# Mutating a minibinder against a thioredoxin-like fold protein

The target is a thioredoxin-like fold domain-containing protein, and the sequence used here may be one domain of it.

Target sequence: MTKQNIKVLGSGCATCETLYNKVLAVAKEIEPTTEVEYSTDISKIVELGAMSSPVFAINDKIITAGRIPDDEEIKTAILENSKI

The binder is a helical minibinder of 94 residues.

Starting design: GPEEKFSEEEVKRLIREAAKQMGPEAEKFAEKFWEIIKEEGYLEFLKKMEEEDIKLLFGYMFLIAKKNKIKAEDREKLREVAEEVVERYKKAMQ

Structure prediction before any mutation:
Amino acid sequence: MTKQNIKVLGSGCATCETLYNKVLAVAKEIEPTTEVEYSTDISKIVELGAMSSPVFAINDKIITAGRIPDDEEIKTAILENSKI
Amino acid sequence: GPEEKFSEEEVKRLIREAAKQMGPEAEKFAEKFWEIIKEEGYLEFLKKMEEEDIKLLFGYMFLIAKKNKIKAEDREKLREVAEEVVERYKKAMQ
């Protein structure tokens, strides 16, 4: 079982921090030892090919960009990607 | 215009902040792209963009230039990159 790499990318704005805290809370509810990377490195957003920020990504695949998903959407994305 | 979010100085600052995050080479490219943005008339469009989108727009300009090995002194190729990226954002905002 390979642990997923969960990332939140943004420019450091309030919306970016809100997304990070929400993703972190949901991820830790599923698995308390889960780590979520938070980065304000613009090059990482461009490398993923996102045209909007903030970005929620798992295993270098964009889950959402430019919006904050609700808790159920985050939970589903994490669970679907934890099996690989 | 009535929908402007930022002054010229604020747009320049946001581009420079994005470049600073990406390193000294990006800062050199930011100065060249800033000249192009003003010369080509893109500033009025950028003034209406969200802060994060302005930073990301510059990020695309720089990284596309780097991927294609375009030198900071090649103003014509930099102009082509700037045009492509600005047009992507204009289309996305329609």

The site on the target combines a helical stretch (I42, S43, I45, V46, E47) with loop residues (G10, S11, T40, D41 and G49 through S53). The starting design meets it with Q21 and M22 on helix 1, with E52, L56, Y60 and L63 on helix 4, and with Y89 on helix 5.

Every structure here, and every gain, loss or tie, is computed rather than measured. Each variant is built on the current lead, initially the starting design, and compared with it.

## 1. L56Y

There is reason to expect that L56Y weakens binding to the target. Binder L56, on helix 4, rests against target I45, M51 and S52. Tyrosine keeps I45 and S52, gives up M51, reaches I42 and S53, and hydrogen bonds to S53. Meanwhile binder E52 stops packing against that serine. The larger ring may disturb its neighbors, though the contacts do not clearly explain the loss. The lead is unchanged.

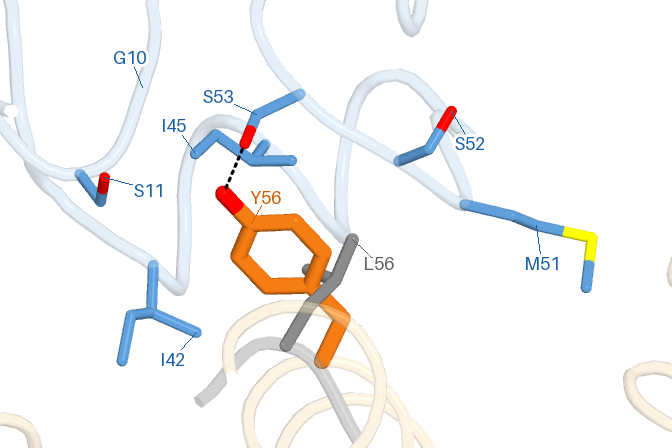
L56Y is shown near target I42, I45, M51, S52 and S53, with the old side chain in gray, the new one in orange and the target residues in blue. The close-ups each come from a single predicted structure, whose polar contacts are dashed; the text goes by what most predictions agree on, which may be fewer bonds.

## 2. L56H

Once L56H is in the sequence, predicted affinity is much lower. The variant has no reliable placement on the target, so its contacts cannot be read. Histidine is more polar than leucine and plausibly makes a poor partner for the greasy side chains of target I45 and M51. L56 stays.

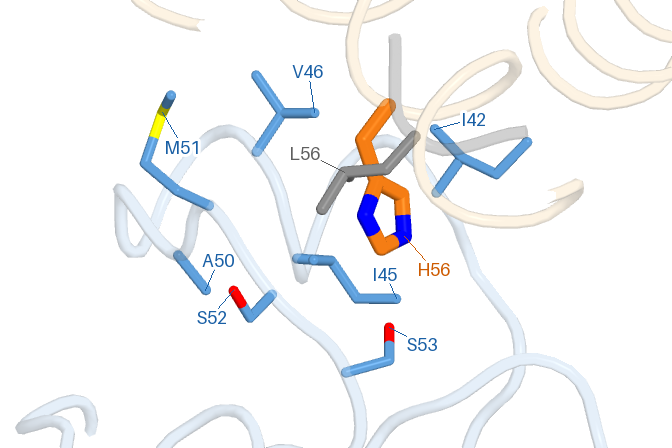
L56H is shown with target I42, I45, V46, M51, S52 and S53.

## 3. R88L

For R88L, the computed effect on binding is neutral. Binder position 88, on helix 5, only grazes target M51, whether it holds arginine or leucine. A hydrophobic side chain probably gains little when it is too far away to bury much surface. The mutation is not kept.

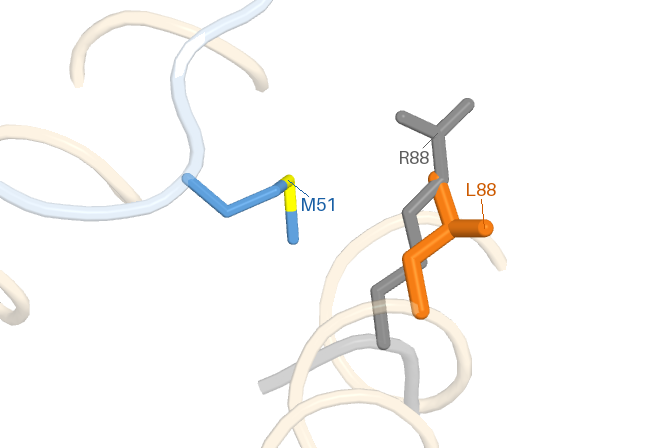
R88L is shown with target M51.

## 4. Y60V

Y60V is expected to make binding weaker. Binder Y60, on helix 4, lies against target V46, A50 and M51 and hydrogen bonds to the backbone of G49 and A50. With valine, the complex cannot be modelled with confidence. A short side chain with no polar group cannot make those bonds, and valine is also a mediocre helix former; either could contribute. Y60 stays.

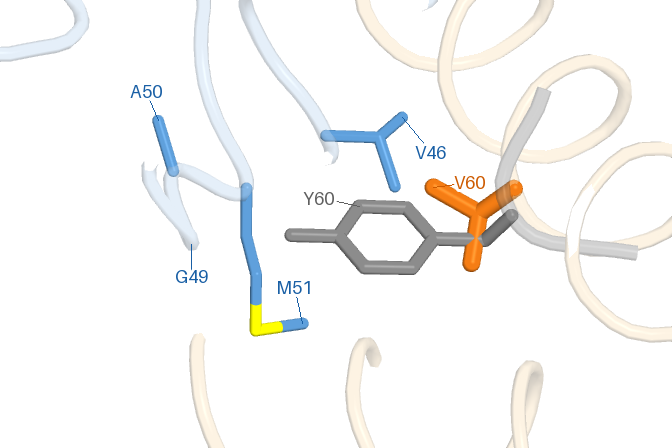
Y60V is shown with target V46, G49, A50 and M51.

## 5. E52R/D53A

With E52R/D53A in place, modelled affinity falls sharply. Both positions are on binder helix 4. E52 hydrogen bonds to target S11 and S53 and sits against them and C13, while D53 only brushes target M51 and S52. The variant yields no dependable binding geometry. Swapping a carboxylate that accepts serine hydrogen bonds for a long, positive donor is the likelier cause, but the two mutations are not separated. Neither is kept.

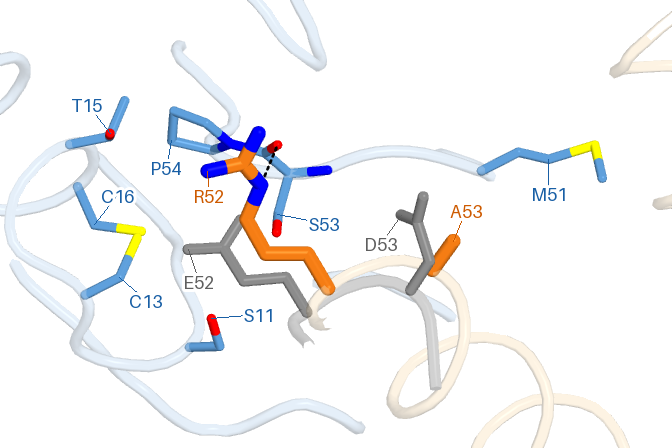
E52R/D53A is shown with target S11, C13, M51 and S53.

## 6. K55L

The prediction for K55L is unfavorable. Binder K55, on helix 4, makes glancing contact with target S11 and I42, and leucine retains only the faint contact with I42. It gains no real hydrophobic packing, but such small changes do not explain the decline. K55 stays.

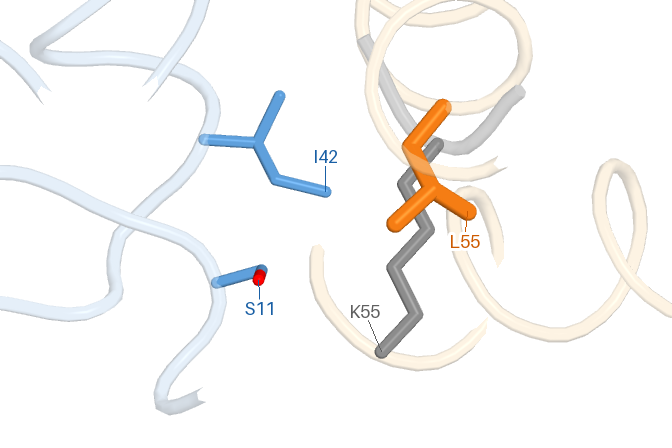
K55L is shown with target S11 and I42.

## 7. Y89D

There is reason to expect much weaker binding from Y89D. Binder Y89, on helix 5, leans on target M51 and hydrogen bonds to its backbone. With aspartate, no trustworthy complex emerges. The mutation replaces a broad aromatic surface with a short, charged group, which probably suits a methionine neighbor badly. Y89 stays.

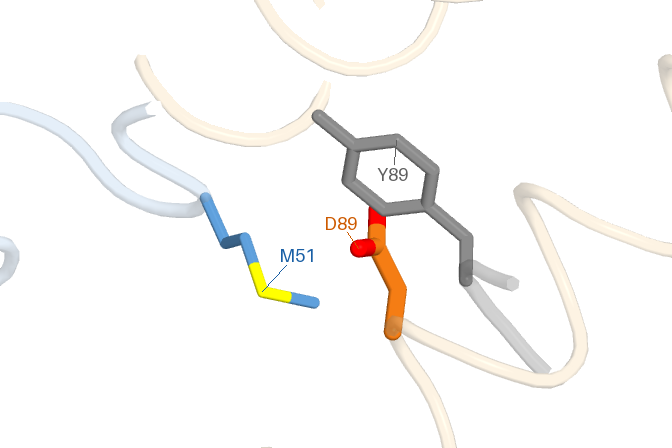
Y89D is shown with target M51.

## 8. Y60H/L63M

Once Y60H/L63M is introduced, predicted affinity is higher. On binder helix 4, H60 keeps the contact with target V46 and the hydrogen bond to the A50 backbone. It lies against G49 instead of bonding to it and no longer packs against A50 or M51. M63 keeps V46 and lets go of target S43, and binder E52 loses its packing against target S53.

The contacts mostly shrink, so they do not account for the gain. A compact polar ring and a flexible methionine may fit around V46 more comfortably, but neither can be credited alone. This variant becomes the current lead.

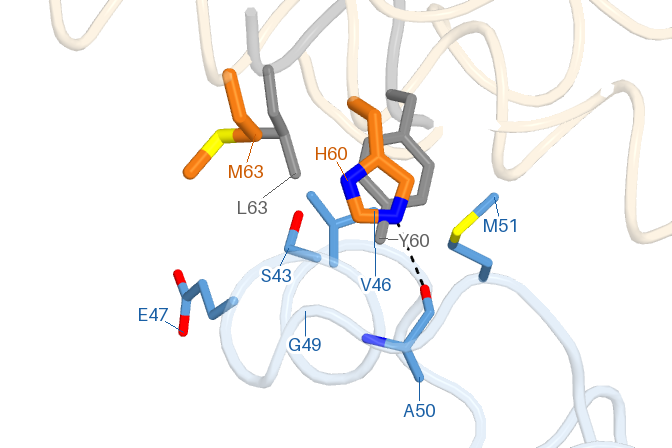
Y60H/L63M is shown with target S43, V46, G49, A50 and M51.

## 9. Q21F

For Q21F, the computed effect on binding is strongly unfavorable. Binder Q21, on helix 1, hydrogen bonds to the backbone of target T40 and sits against I42. The phenylalanine variant has no convincing bound arrangement. Its ring is bulkier than the amide and cannot satisfy a backbone polar group, which may outweigh any attraction to I42. Q21 stays.

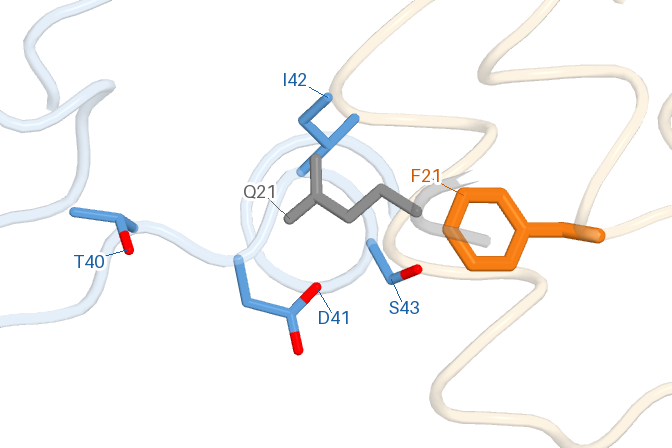
Q21F is shown with target T40, D41, I42 and S43, with the variant laid onto the earlier design's pose.

## 10. L56Y

L56Y, now made alongside H60 and M63, is expected to strengthen binding. In this lead, binder L56 touches target I45 and S52 but no longer M51. Tyrosine keeps both and adds I42 and S53, while binder Q21 gains a hydrogen bond to the backbone of target I42.

The same mutation was predicted to hurt in variant 1. Positions 56 and 60 are one helical turn apart, so the smaller histidine may leave room that Y60 did not, although M63 also differs. A mutation's effect can depend on its neighbors. This variant becomes the current lead.

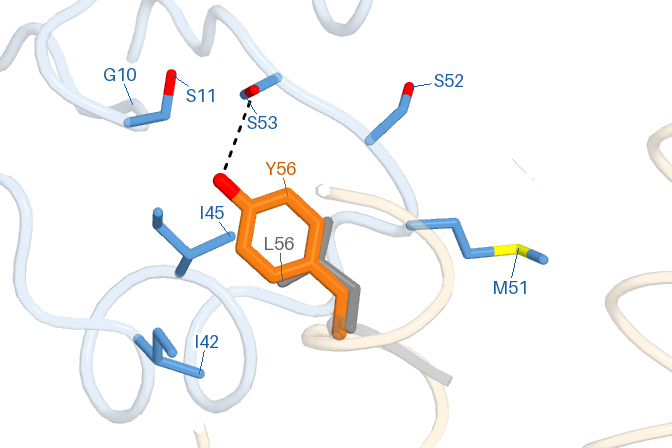
L56Y is shown with target I42, I45, S52 and S53.

## 11. D53Q/Y89F

With D53Q/Y89F in the sequence, predicted affinity is about the same. Binder Q53 skims target M51 and S52, as aspartate does. F89 still rests on M51 but lacks the hydroxyl that bonded to its backbone. Set beside Y89D, this suggests that the ring matters more than the hydrogen bond, unless D53Q masks a loss. The lead is unchanged.

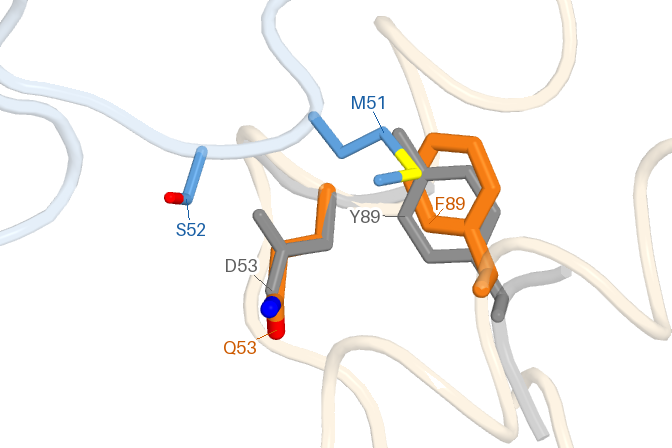
D53Q/Y89F is shown with target M51 and S52.

## 12. Q21R/Y89F

The computed verdict on Q21R/Y89F is strongly unfavorable. Binder R21 remains against target I42, but bonds to the backbone of T40 where glutamine bonds to that of I42. F89 again keeps its M51 packing without the hydrogen bond, and binder H60 picks up contact with M51. Since Y89F appears tolerated in variant 11, suspicion falls on the longer, charged arginine, though it is not tested alone. Neither mutation is kept.

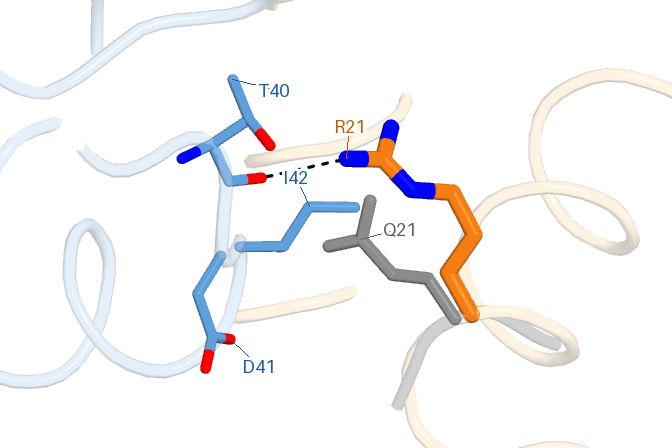
Q21R is shown with target T40, D41 and I42.

## 13. D53Q

There is reason to expect that D53Q alone makes binding neither stronger nor weaker. Binder D53 is at the fringe of target M51 and S52, and glutamine keeps only a light touch on M51. This makes it less likely that D53Q hid a cost of Y89F in variant 11. D53 stays.

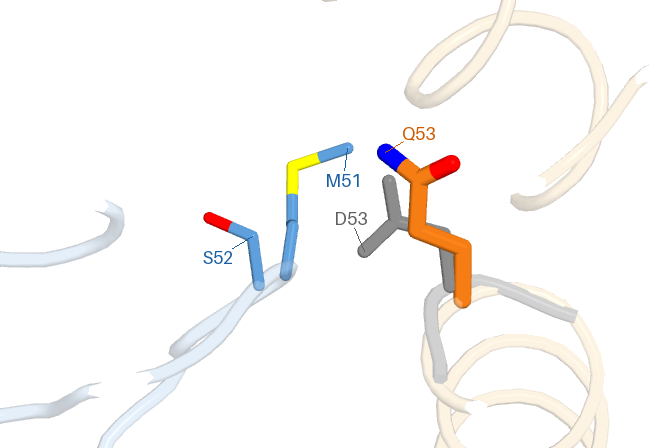
D53Q is shown with target M51 and S52.

## 14. E73T

Once E73T is made, modelled affinity is essentially unchanged. Position 73 is in a binder loop, and neither side chain has lasting contact with the target. Binder K55 loses a contact with target I42, at no apparent cost. The mutation is not kept.

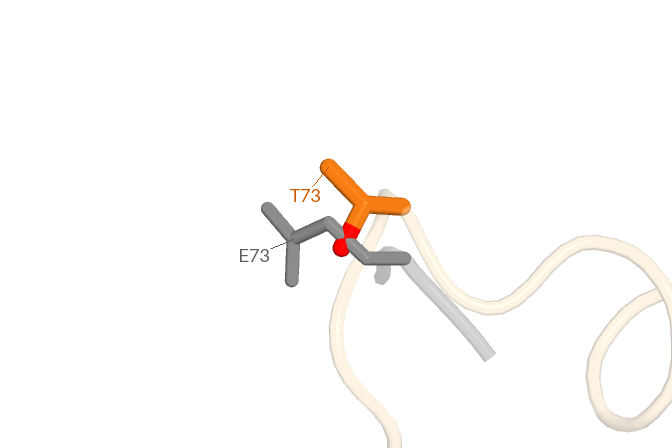
E73T is shown with no target residue close enough to be drawn.

## 15. E52D

For E52D, the predicted effect on binding is favorable. In the current lead, binder E52 lies against target S11 and hydrogen bonds to it. Aspartate gives up the packing but bonds to both S11 and S53. Binder D53 also gains a hydrogen bond to target S52, while binder K55 loses contact with I42.

Aspartate offers the same charge on a side chain one carbon shorter. It plausibly holds the carboxylate between the serines with less flexibility to lose on binding. This variant becomes the current lead.

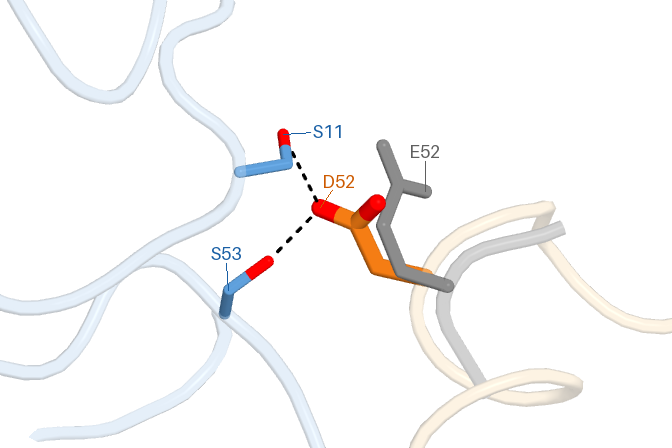
E52D is shown with target S11 and S53.

## 16. A92E

A92E is expected to leave binding about as it is. Binder A92, on helix 5, hardly reaches target M51, whereas glutamate is long enough to lie against it. Elsewhere, the hydrogen bond that binder Y56 makes to target S53 in this lead disappears. The changes may offset each other, or both may be minor. A92 stays.

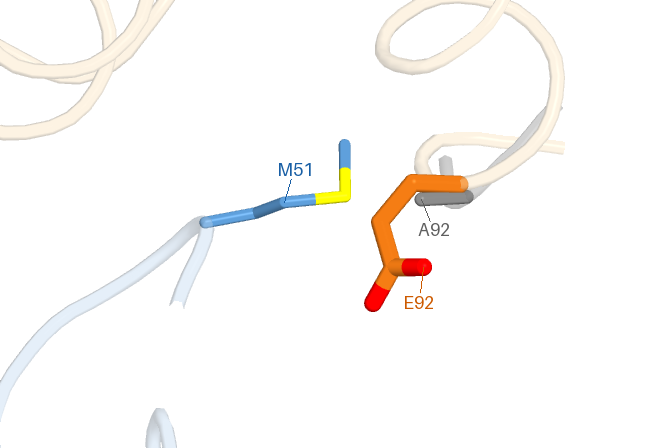
A92E is shown with target M51.

## 17. A18L

With A18L in place, predicted affinity is much lower. Binder A18, on helix 1, is just within reach of target I42, and leucine makes full contact with it. However, binder Q21, one turn away, loses both its packing against I42 and its hydrogen bond to that residue's backbone. The added bulk seems to displace a more valuable interaction. A18 stays.

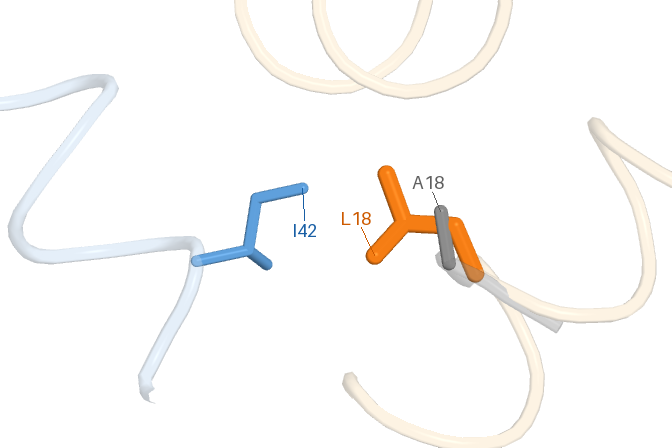
A18L is shown with target I42.

## 18. Y56F

The computed effect of Y56F on binding is unfavorable. Binder Y56 contacts target I42, I45, S52 and S53 and hydrogen bonds to S53. Phenylalanine loses that bond and the I42 contact, and touches M51 instead. The hydroxyl may help orient the ring, though the bond alone is probably not decisive: it is present in variant 1 and lost without evident cost in variant 16. Y56 stays.

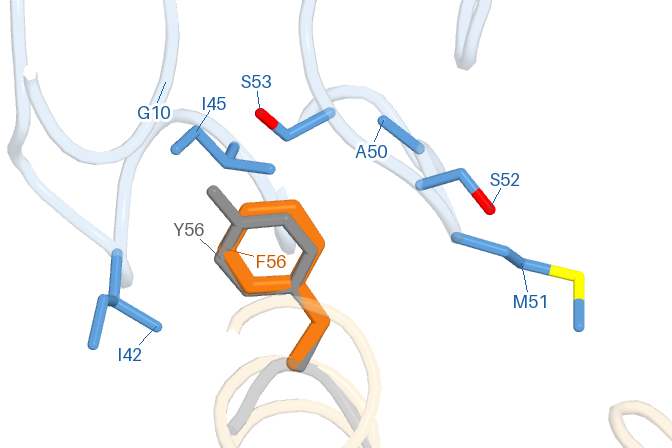
Y56F is shown with target I42, I45, M51, S52 and S53.

## The final design

The best design overall is variant 15, carrying E52D/L56Y/Y60H/L63M. It is predicted to bind far better than the starting design, and its interface is modelled with confidence.

Final sequence: GPEEKFSEEEVKRLIREAAKQMGPEAEKFAEKFWEIIKEEGYLEFLKKMEEDDIKYLFGHMFMIAKKNKIKAEDREKLREVAEEVVERYKKAMQ

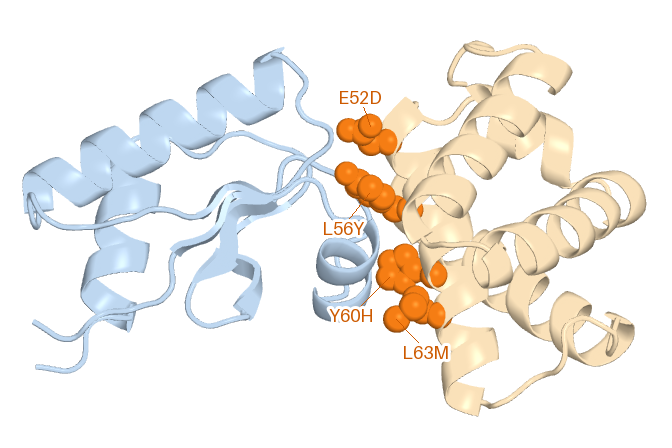
The whole final complex is shown with the target in pale blue, the binder in pale orange and the side chains that differ from the start as orange spheres.

## What this target wants from a binder

The predictions favor hydrophobic cover for target I42, I45, V46 and M51, combined with hydrogen bonds to the nearby serines and backbone.

Binder helix 4 carries most of the interface. Position 52 does best with a short carboxylate bonding to target S11 and S53, beside D53 bonding to target S52. Position 56 favors tyrosine spanning target I42, I45, S52 and S53, but only once H60 and M63 are present. That pair covers target V46, with histidine bonding to the A50 backbone and methionine extending to E47.

On helix 1, the predictions favor glutamine at 21, bonding to the backbone of target T40 and I42, with M22 against I42 and a small residue at 18. On helix 5, position 89 appears to need an aromatic ring against target M51, with the hydroxyl seemingly optional.

They argue against bulk at binder position 18, phenylalanine at 21, leucine at 55, histidine or phenylalanine at 56, valine at 60 and aspartate at 89. Arginine at 21 or 52 is also suspect, although each appears only in a double mutation. The substitutions tried at 73, 88 and 92, and glutamine at 53, bring no predicted gain. Added contact is not enough on this target: the predictions favor side chains that fit without displacing their neighbors' interactions.